Mutating a minibinder against a Nocardioides acyl-CoA dehydrogenase

Our target was an acyl-CoA dehydrogenase from Nocardioides, possibly a single domain of the enzyme. Its site was a mostly helical surface, with hydrophobic side chains lying among charged ones.

Target sequence: QEAGLLDPEYQLAMLRFREEHMLSGAARRLKRGMDQGMNPGVVFSRVQDHVIASAEAHMERLVLEAFVAKIRELPEGDLRVALSLLCDLHALSVIEADRAWFMEHGRLTTQRSKSISREINSLCRKVRPLAGDLVDSLGVPHAMLRAPALVGPVG

Starting minibinder, 68 residues: SPDLSSLLALRRELIRADIIAFFAAVVEFKEDDDDDDDDDDDDEELVKKIRDAFDEADETVIEKAEES

Modelled complex:
């Protein structure tokens, strides 16, 4: 299945699916607990973890949409290429970090998961020479703090 | 240029605001009859309401951070 790991439609579809699924699940759990009259502390504790996961999924999708929108505004050139590398690295790192979830929900095969890992390594090598300029020029979105290229020394 | 500590702190503030917005949105949506069917149509409306609440909360946090 080669829908193109670097295709923003693929990346957006993956993150949108996760966000919608997690939001729906968290909301359903809260409603059931309230309707069943469960101990409020138990309901809150169970739902809070799901809400946090939902908020993280939302934020990661938002960052991806912002990347895609900004890239489309840029003319062809070094800046567009650099931002595209960061966009791809963000999207694939997010998917890889949550691969068990995506695989559990039938959205990621073992073969594709390995392809993502290889592509992330390739992207990291391409970004590393640019990291100082990118941080200074663009202001790295906070969601990119989890990307491999930005977590290690980038100085 | 912002450092990693400042970016992590902003992320935590955004998550906290999203949690509050989530609970407010679900309470406002009401608890009527939606959970008996597990109907995806009702989930879509609720998901949209929560997303809108997240967007509004995120914008407020970001605006305050930019004013500093």
């Amino acid at each position: 299945q080669e829908a193109g790991l670097l295709d923003p439609e693929y990346q957006l579809a993956m993150l949108r699916f996760r966000e919608e699924h997690m939001l729906s699940g968290a909301a359903r759990r809260l409603k059931r607990g309230m309707d069943q009259g469960m101990n409020p502390g138990v309901v809150f504790s169970r739902v809070q973890d799901h809400v946090i996961a939902s908020a993280e999924a939302h934020m990661e999708r938002l960052v991806l949409e912002a990347f895609v929108a900004k890239i489309r505004e840029l003319p062809e050139g070094d800046l567009r290429v650099a931002l595209s590398l960061l966009c791809d690295l963000h999207a694939l790192s997010v998917i890889e970090a949550d691969r068990a979830w995506f695989m559990e929900h039938g959205r990621l095969t073992t073969q594709r998961s390995k392809s993502i890992s290889r592509e992330i390594n390739s992207l990291c090598r391409k970004v590393r020479p640019l990291a100082g300029d990118l941080v200074d020029s663009l202001g790295v979105p906070h969601a990119m703090l989890r990307a491999p290229a930005l977590v290690g020394p980038v100085g | 240029s912002p450092d990693l500590s400042s970016l992590l702190a902003l992320r935590r503030e955004l998550i906290r605001a999203d949690i509050i917005a989530f609970f407010a949105a679900v309470v406002e949506f009401k608890e009527d009859d939606d959970d008996d069917d597990d109907d995806d149509d009702d989930d879509e409306e609720l998901v949209k309401k929560i997303r809108d609440a997240f967007d509004e909360a995120d914008e407020t946090v970001i605006e305050k951070a930019e004013e500093s």

All structures and outcomes here were predicted by a model rather than measured, and real binding may differ.

At the start, the binder's first helix laid Leu14, Ile15, Ile19, Phe22 and Phe23 against the target. Its second helix added Phe54 and salt bridges from Asp43 and Arg51. Each mutant was made from, and compared with, the best design so far, which we called the reference.

1. Our model suggested that Arg11Leu/Phe22Glu hindered recognition of the target. On the first helix, Arg11 had paired with target Glu56, while Phe22 had nestled among target Leu23, Ala26, Ala27, Leu30 and Val51. The mutant could not be placed reliably. Burying a carboxylate in that greasy patch was probably costly, though removing the arginine may also have mattered.

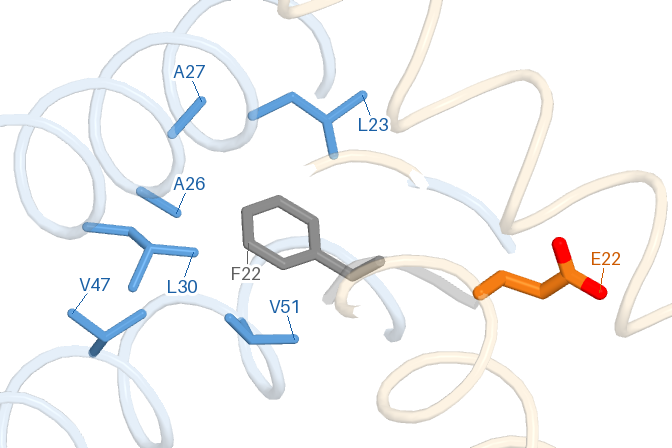
Phe22Glu overlaid on the reference pose near target Leu23, Leu30 and Val51, with the old side chain gray, the new one orange and target residues blue. Dashes in these pictures mark polar contacts in a single prediction; only those that persist from model to model count as bonds in the text.

2. The binder was changed by Arg51His/Asp55Val, and the predicted result was impaired binding. On the second helix, Arg51 had bridged target Glu19 and Glu20, whereas Asp55 only grazed target His58. No dependable pose emerged, but a shorter, mostly neutral histidine would be a poor partner for those acids.

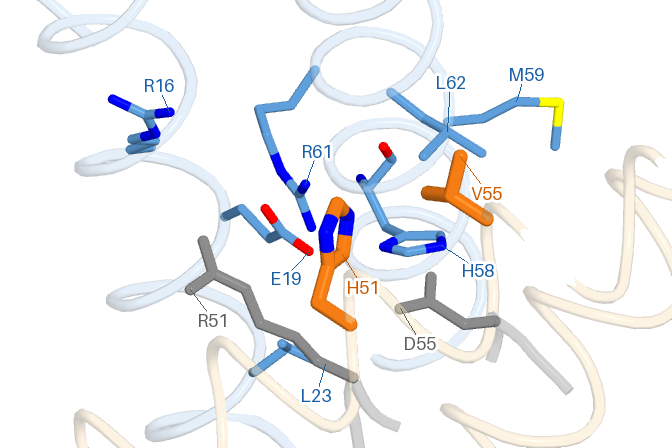
Arg51His/Asp55Val overlaid on the reference pose near target Glu19, His58 and Arg61.

3. For modelled binding, Ile15Met/Phe54Arg was about neutral. Met15 kept isoleucine's contacts with target Ala55, Glu56 and Met59. Arg54 exchanged the ring's packing on target Leu23 and Ala55 for a salt bridge to Glu19, close to the target's positive Arg61. The binder shifted and its Arg11 and Arg51 lost salt bridges, so gains and losses may have cancelled.

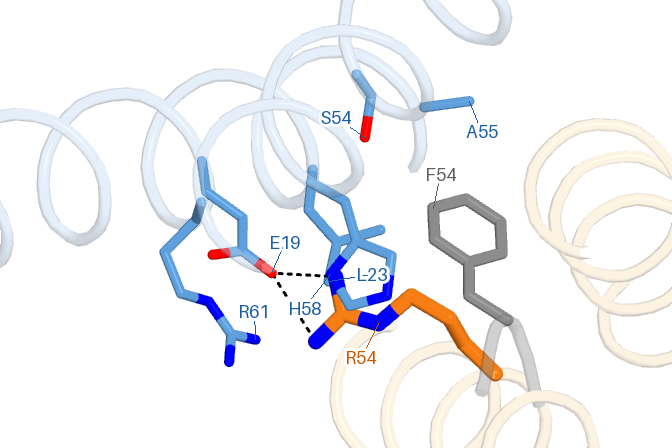
Phe54Arg beside target Glu19, Leu23, His58 and Arg61.

4. Predicted affinity following Phe23Met/Asp38Gln was roughly maintained. On the first helix, Met23 held on to target Leu30 and Phe44 but let go of Val51, while loop residue 38 went from no lasting contact to brushing target Lys31. The ring at binder position 23 seemed dispensable.

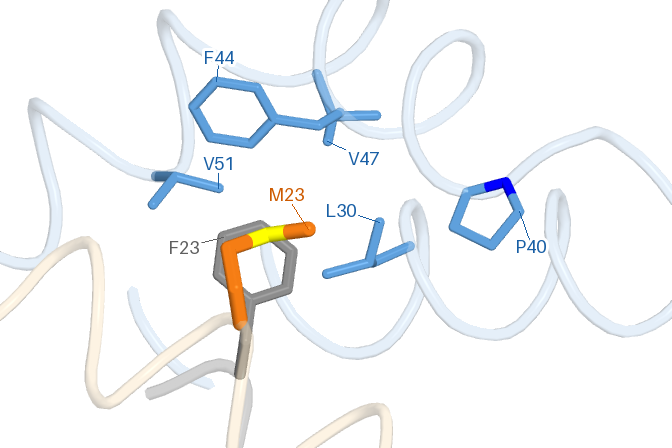
Phe23Met beside target Leu30, Phe44 and Val51.

5. As a variant of the reference, Arg51Tyr/Asp55Ile was predicted to be a weaker binder. Its placement was uncertain, but tyrosine lacked the charge that Arg51 had offered target Glu19 and Glu20, a plausible cause of the decline.

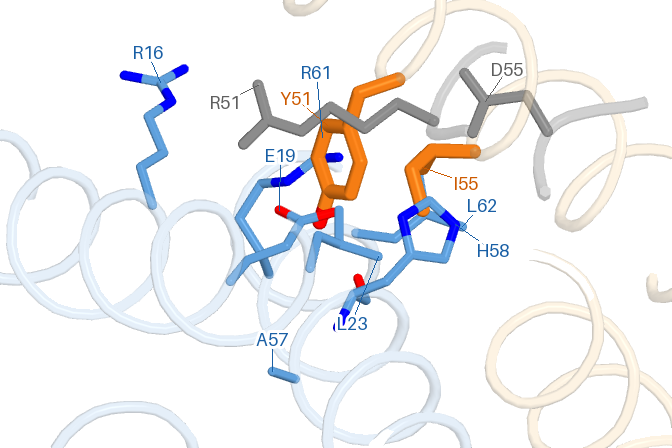
Arg51Tyr/Asp55Ile overlaid on the reference pose near target Glu19, His58 and Arg61.

6. Our model suggested that Asp35Pro/Asp43Glu had little effect on recognition. The binder's loop residue Asp35 had made no stable contact, while Asp43 had engaged target Ser24 and Arg28. Glutamate preserved the charge, but without a trustworthy pose we could not tell whether those contacts survived.

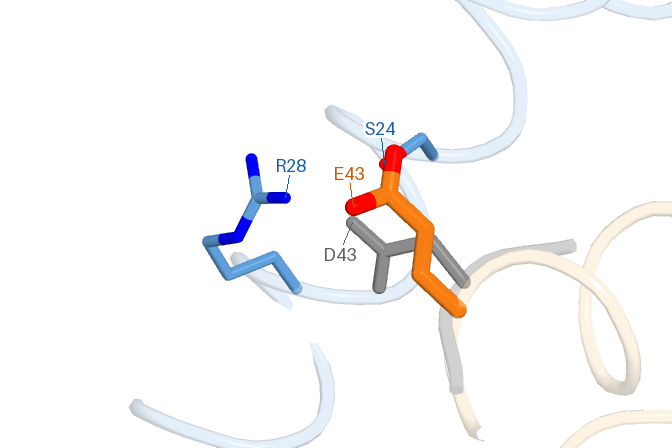
Asp43Glu overlaid on the reference pose near target Ser24 and Arg28.

7. With the change Leu8Ile/Leu14Asp, what followed for computed binding was impairment. On the first helix, Leu8 had lacked a steady partner, but Leu14 had rested on target Met59. The new pose was unresolved, though a short, charged aspartate would be expected to suit methionine poorly.

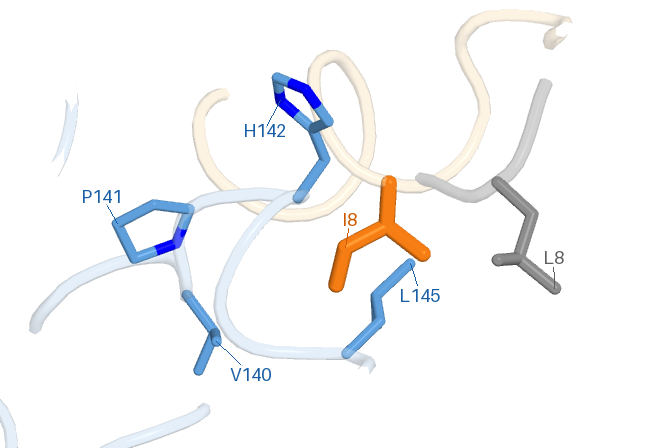
Leu8Ile overlaid on the reference pose near target Val140, Pro141 and Leu145.

8. For predicted binding, Leu8Lys/Ile50Val was detrimental. The binder's Leu8 had been unengaged, and its Ile50 had only skimmed target Leu23 and Ala27. With no reliable pose for the mutant, the contacts did not explain the loss.

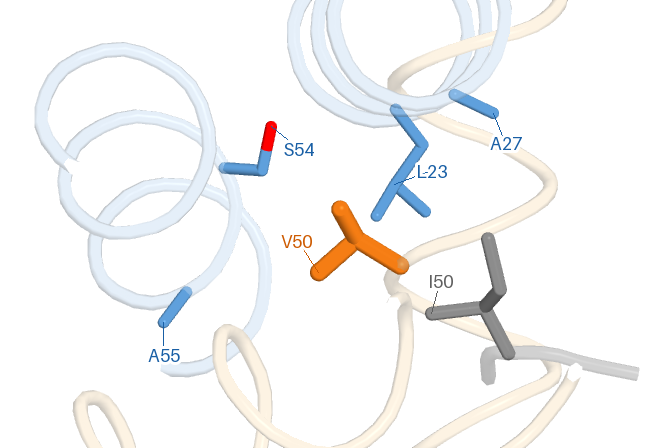
Ile50Val overlaid on the reference pose near target Leu23 and Ala27.

9. Computed affinity decreased following Glu31Phe/Arg51Val. Glu31, late in the first helix, had no consistent contact to lose. The pose was again uncertain, but valine could not replace Arg51's salt bridges. Histidine, tyrosine and valine thus all pointed to a need for that charge, although none was tested alone.

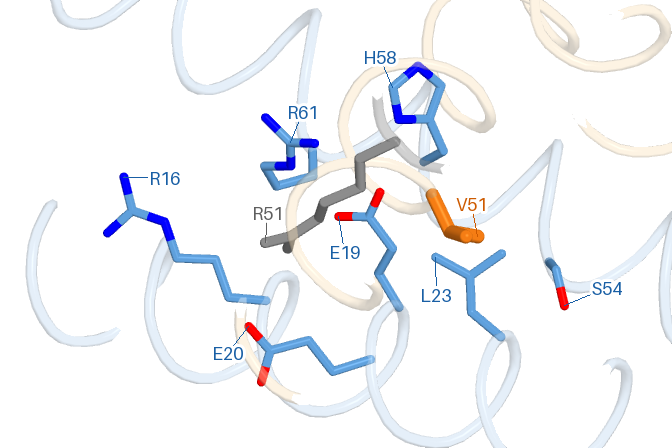
Arg51Val overlaid on the reference pose near target Glu19, Glu20 and Arg61.

10. Phe23Arg/Phe54Trp was predicted to be a far stronger binder, and it replaced the starting design as the reference. Trp54 retained the contacts with target Leu23, Ala55 and His58 and also reached Ser54. Arg23 stayed against target Phe44 but left Leu30 and Val51, and the binder shifted. The larger indole may have covered its patch better, but the credit belonged to the pair.

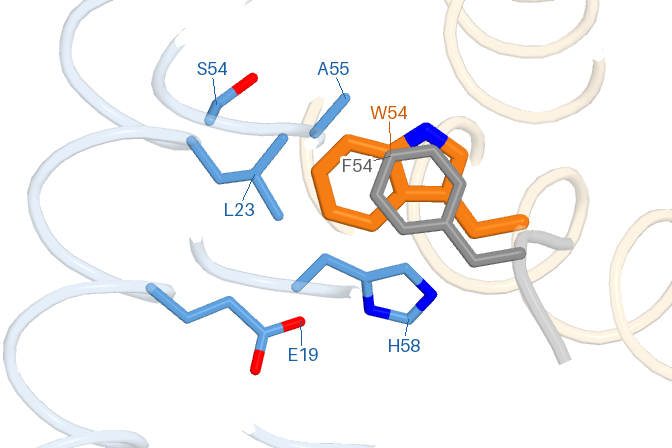
Phe54Trp beside target Leu23, Ser54, Ala55 and His58.

11. Our model suggested that Leu4Met/Arg23Thr hindered recognition. In a shifted pose, the binder's previously unengaged position 4 reached target Met144, but Thr23 scarcely met target Phe44. Phenylalanine, methionine and arginine had all lain against that ring, so threonine was perhaps too short.

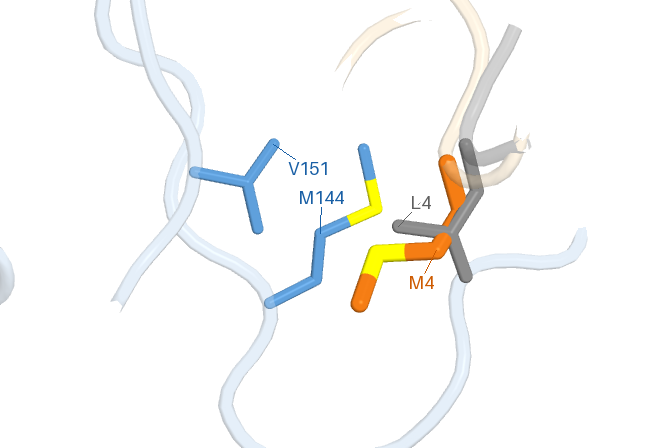
Leu4Met near target Met144 and Val151, with the old binder overlaid on the new pose.

12. The binder's amino terminus was changed by Ser1Gln/Pro2Ser, and modelled binding was impaired. Neither original residue had held the target, and afterward Ser2 merely brushed target Val140. The contacts offered no clear reason.

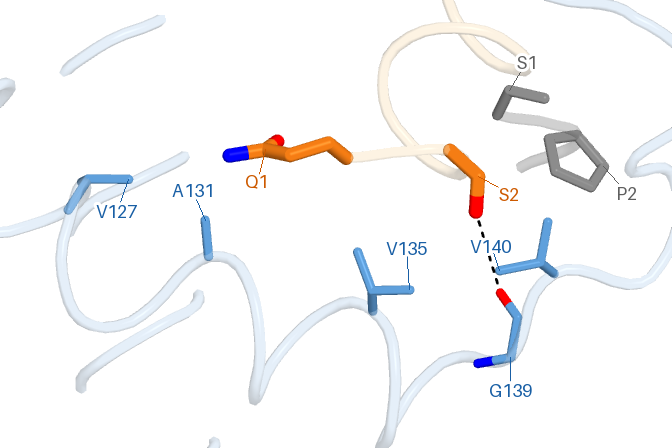
Ser1Gln/Pro2Ser near target Gly139 and Val140, with the old binder overlaid on the new pose.

13. For predicted binding, Phe22Met/Asp43Glu was highly beneficial, and both mutations joined the reference. Met22 kept target Val51 but traded Leu23, Ala26 and Leu30 for Phe44, which the binder's Ile19 and Val26 now touched too. Glu43 preserved the salt bridge to target Arg28 and added packing against it. Flexible methionine may have let the first helix settle around target Phe44. Asp43Glu had appeared in a neutral pair earlier, so any benefit from it might depend on context.

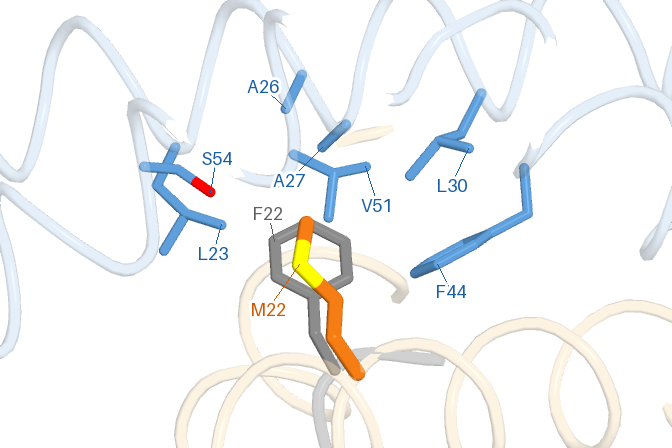
Phe22Met beside target Leu23, Leu30, Phe44 and Val51.

14. Predicted affinity increased following Ile15Leu/Val61Thr, and this mutant became the reference. Binder position 15 moved from target Met59 to Ala55 and Glu56, while position 61, on the second helix, remained unengaged. The binder's Leu4 now met target Ala66 and Phe67, and its Leu7 met Leu62, although its Ile19 lost Val51 and its Asp58 lost Leu62. Leucine's different branching may have helped seat the start of the first helix.

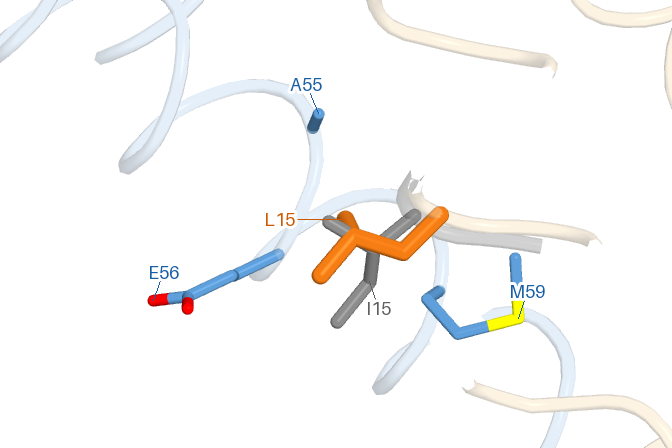
Ile15Leu beside target Ala55, Glu56 and Met59.

15. As a variant of that reference, Asp3Pro/Lys30Asp was expected to bind more weakly. Pro3 lost a glancing contact with target Ala66, while Asp30, like the lysine, lay against target Met34 and Pro40. The binder's Leu4 and Leu7 lost their new packing, suggesting that proline disturbed the nearby helix start, though the charge reversal could have contributed.

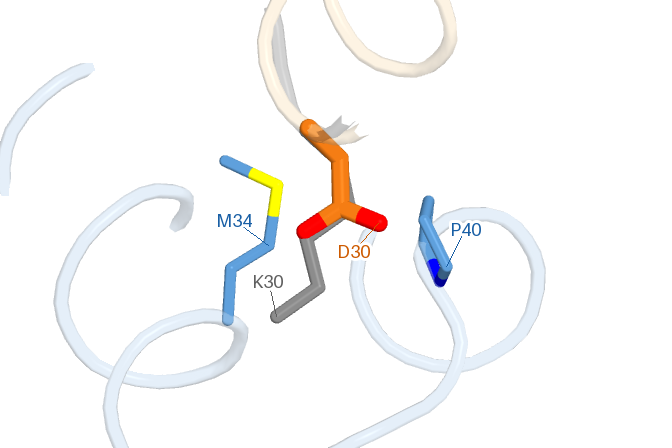
Lys30Asp beside target Met34 and Pro40.

16. Our model suggested that Ile19Val/Glu43Asp greatly hindered recognition, although each side chain lost just one carbon. Val19 kept target Phe44 but exchanged Ile52 and Ala55 for Val51. Asp43 still touched target Arg28 without the salt bridge, and the binder's Leu4 and Leu7 again lost their packing. Aspartate had made that bridge in earlier designs, so its reach probably fell short only in this arrangement.

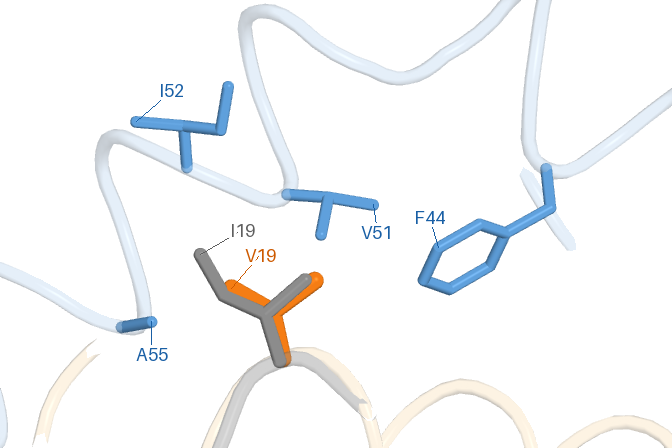
Ile19Val beside target Phe44, Val51, Ile52 and Ala55.

17. The change Ile19Arg/Phe29His brought a severe impairment of predicted binding. Arg19 retained target Ile52 but lost Phe44 and Ala55, and His29 barely reached target Met34, on which phenylalanine had rested. The binder shifted, loosening its Leu4 and Leu7. A charge on this hydrophobic face was a likely cause, though the two mutations were not separated.

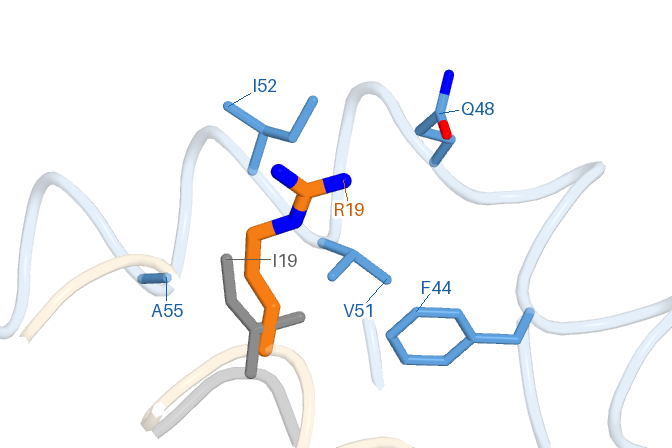
Ile19Arg beside target Phe44, Ile52 and Ala55.

The best design overall was mutant 14, predicted to bind far better than the start and with a confidently modelled interface. It carried Ile15Leu/Phe22Met/Phe23Arg/Asp43Glu/Phe54Trp/Val61Thr.

Final sequence: SPDLSSLLALRRELLRADIIAMRAAVVEFKEDDDDDDDDDDDEEELVKKIRDAWDEADETTIEKAEES

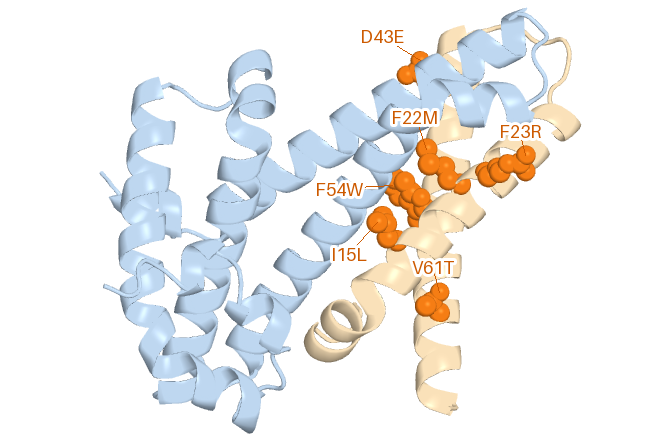
The final complex, with the target pale blue, the binder pale orange and side chains that differ from the start as orange spheres.

So what did this target want from a binder? Along the first helix, the predictions favored a long hydrophobic face: leucines at 4, 7, 14 and 15 along the target stretch from Ala55 to Lys70, then Ile19 and Met22 around target Phe44. Binder position 23 appeared to need length more than aromaticity.

On the second helix, they favored tryptophan at 54 against target Leu23 and His58, arginine at 51 facing target Glu19 and Glu20, and glutamate at 43 reaching target Arg28. Bearing in mind that every mutation came paired with another, they argued against charges at binder positions 14, 19 and 22, replacing Arg51, shortening the side chains at 19, 23 and 43, and loosening the start of the first helix.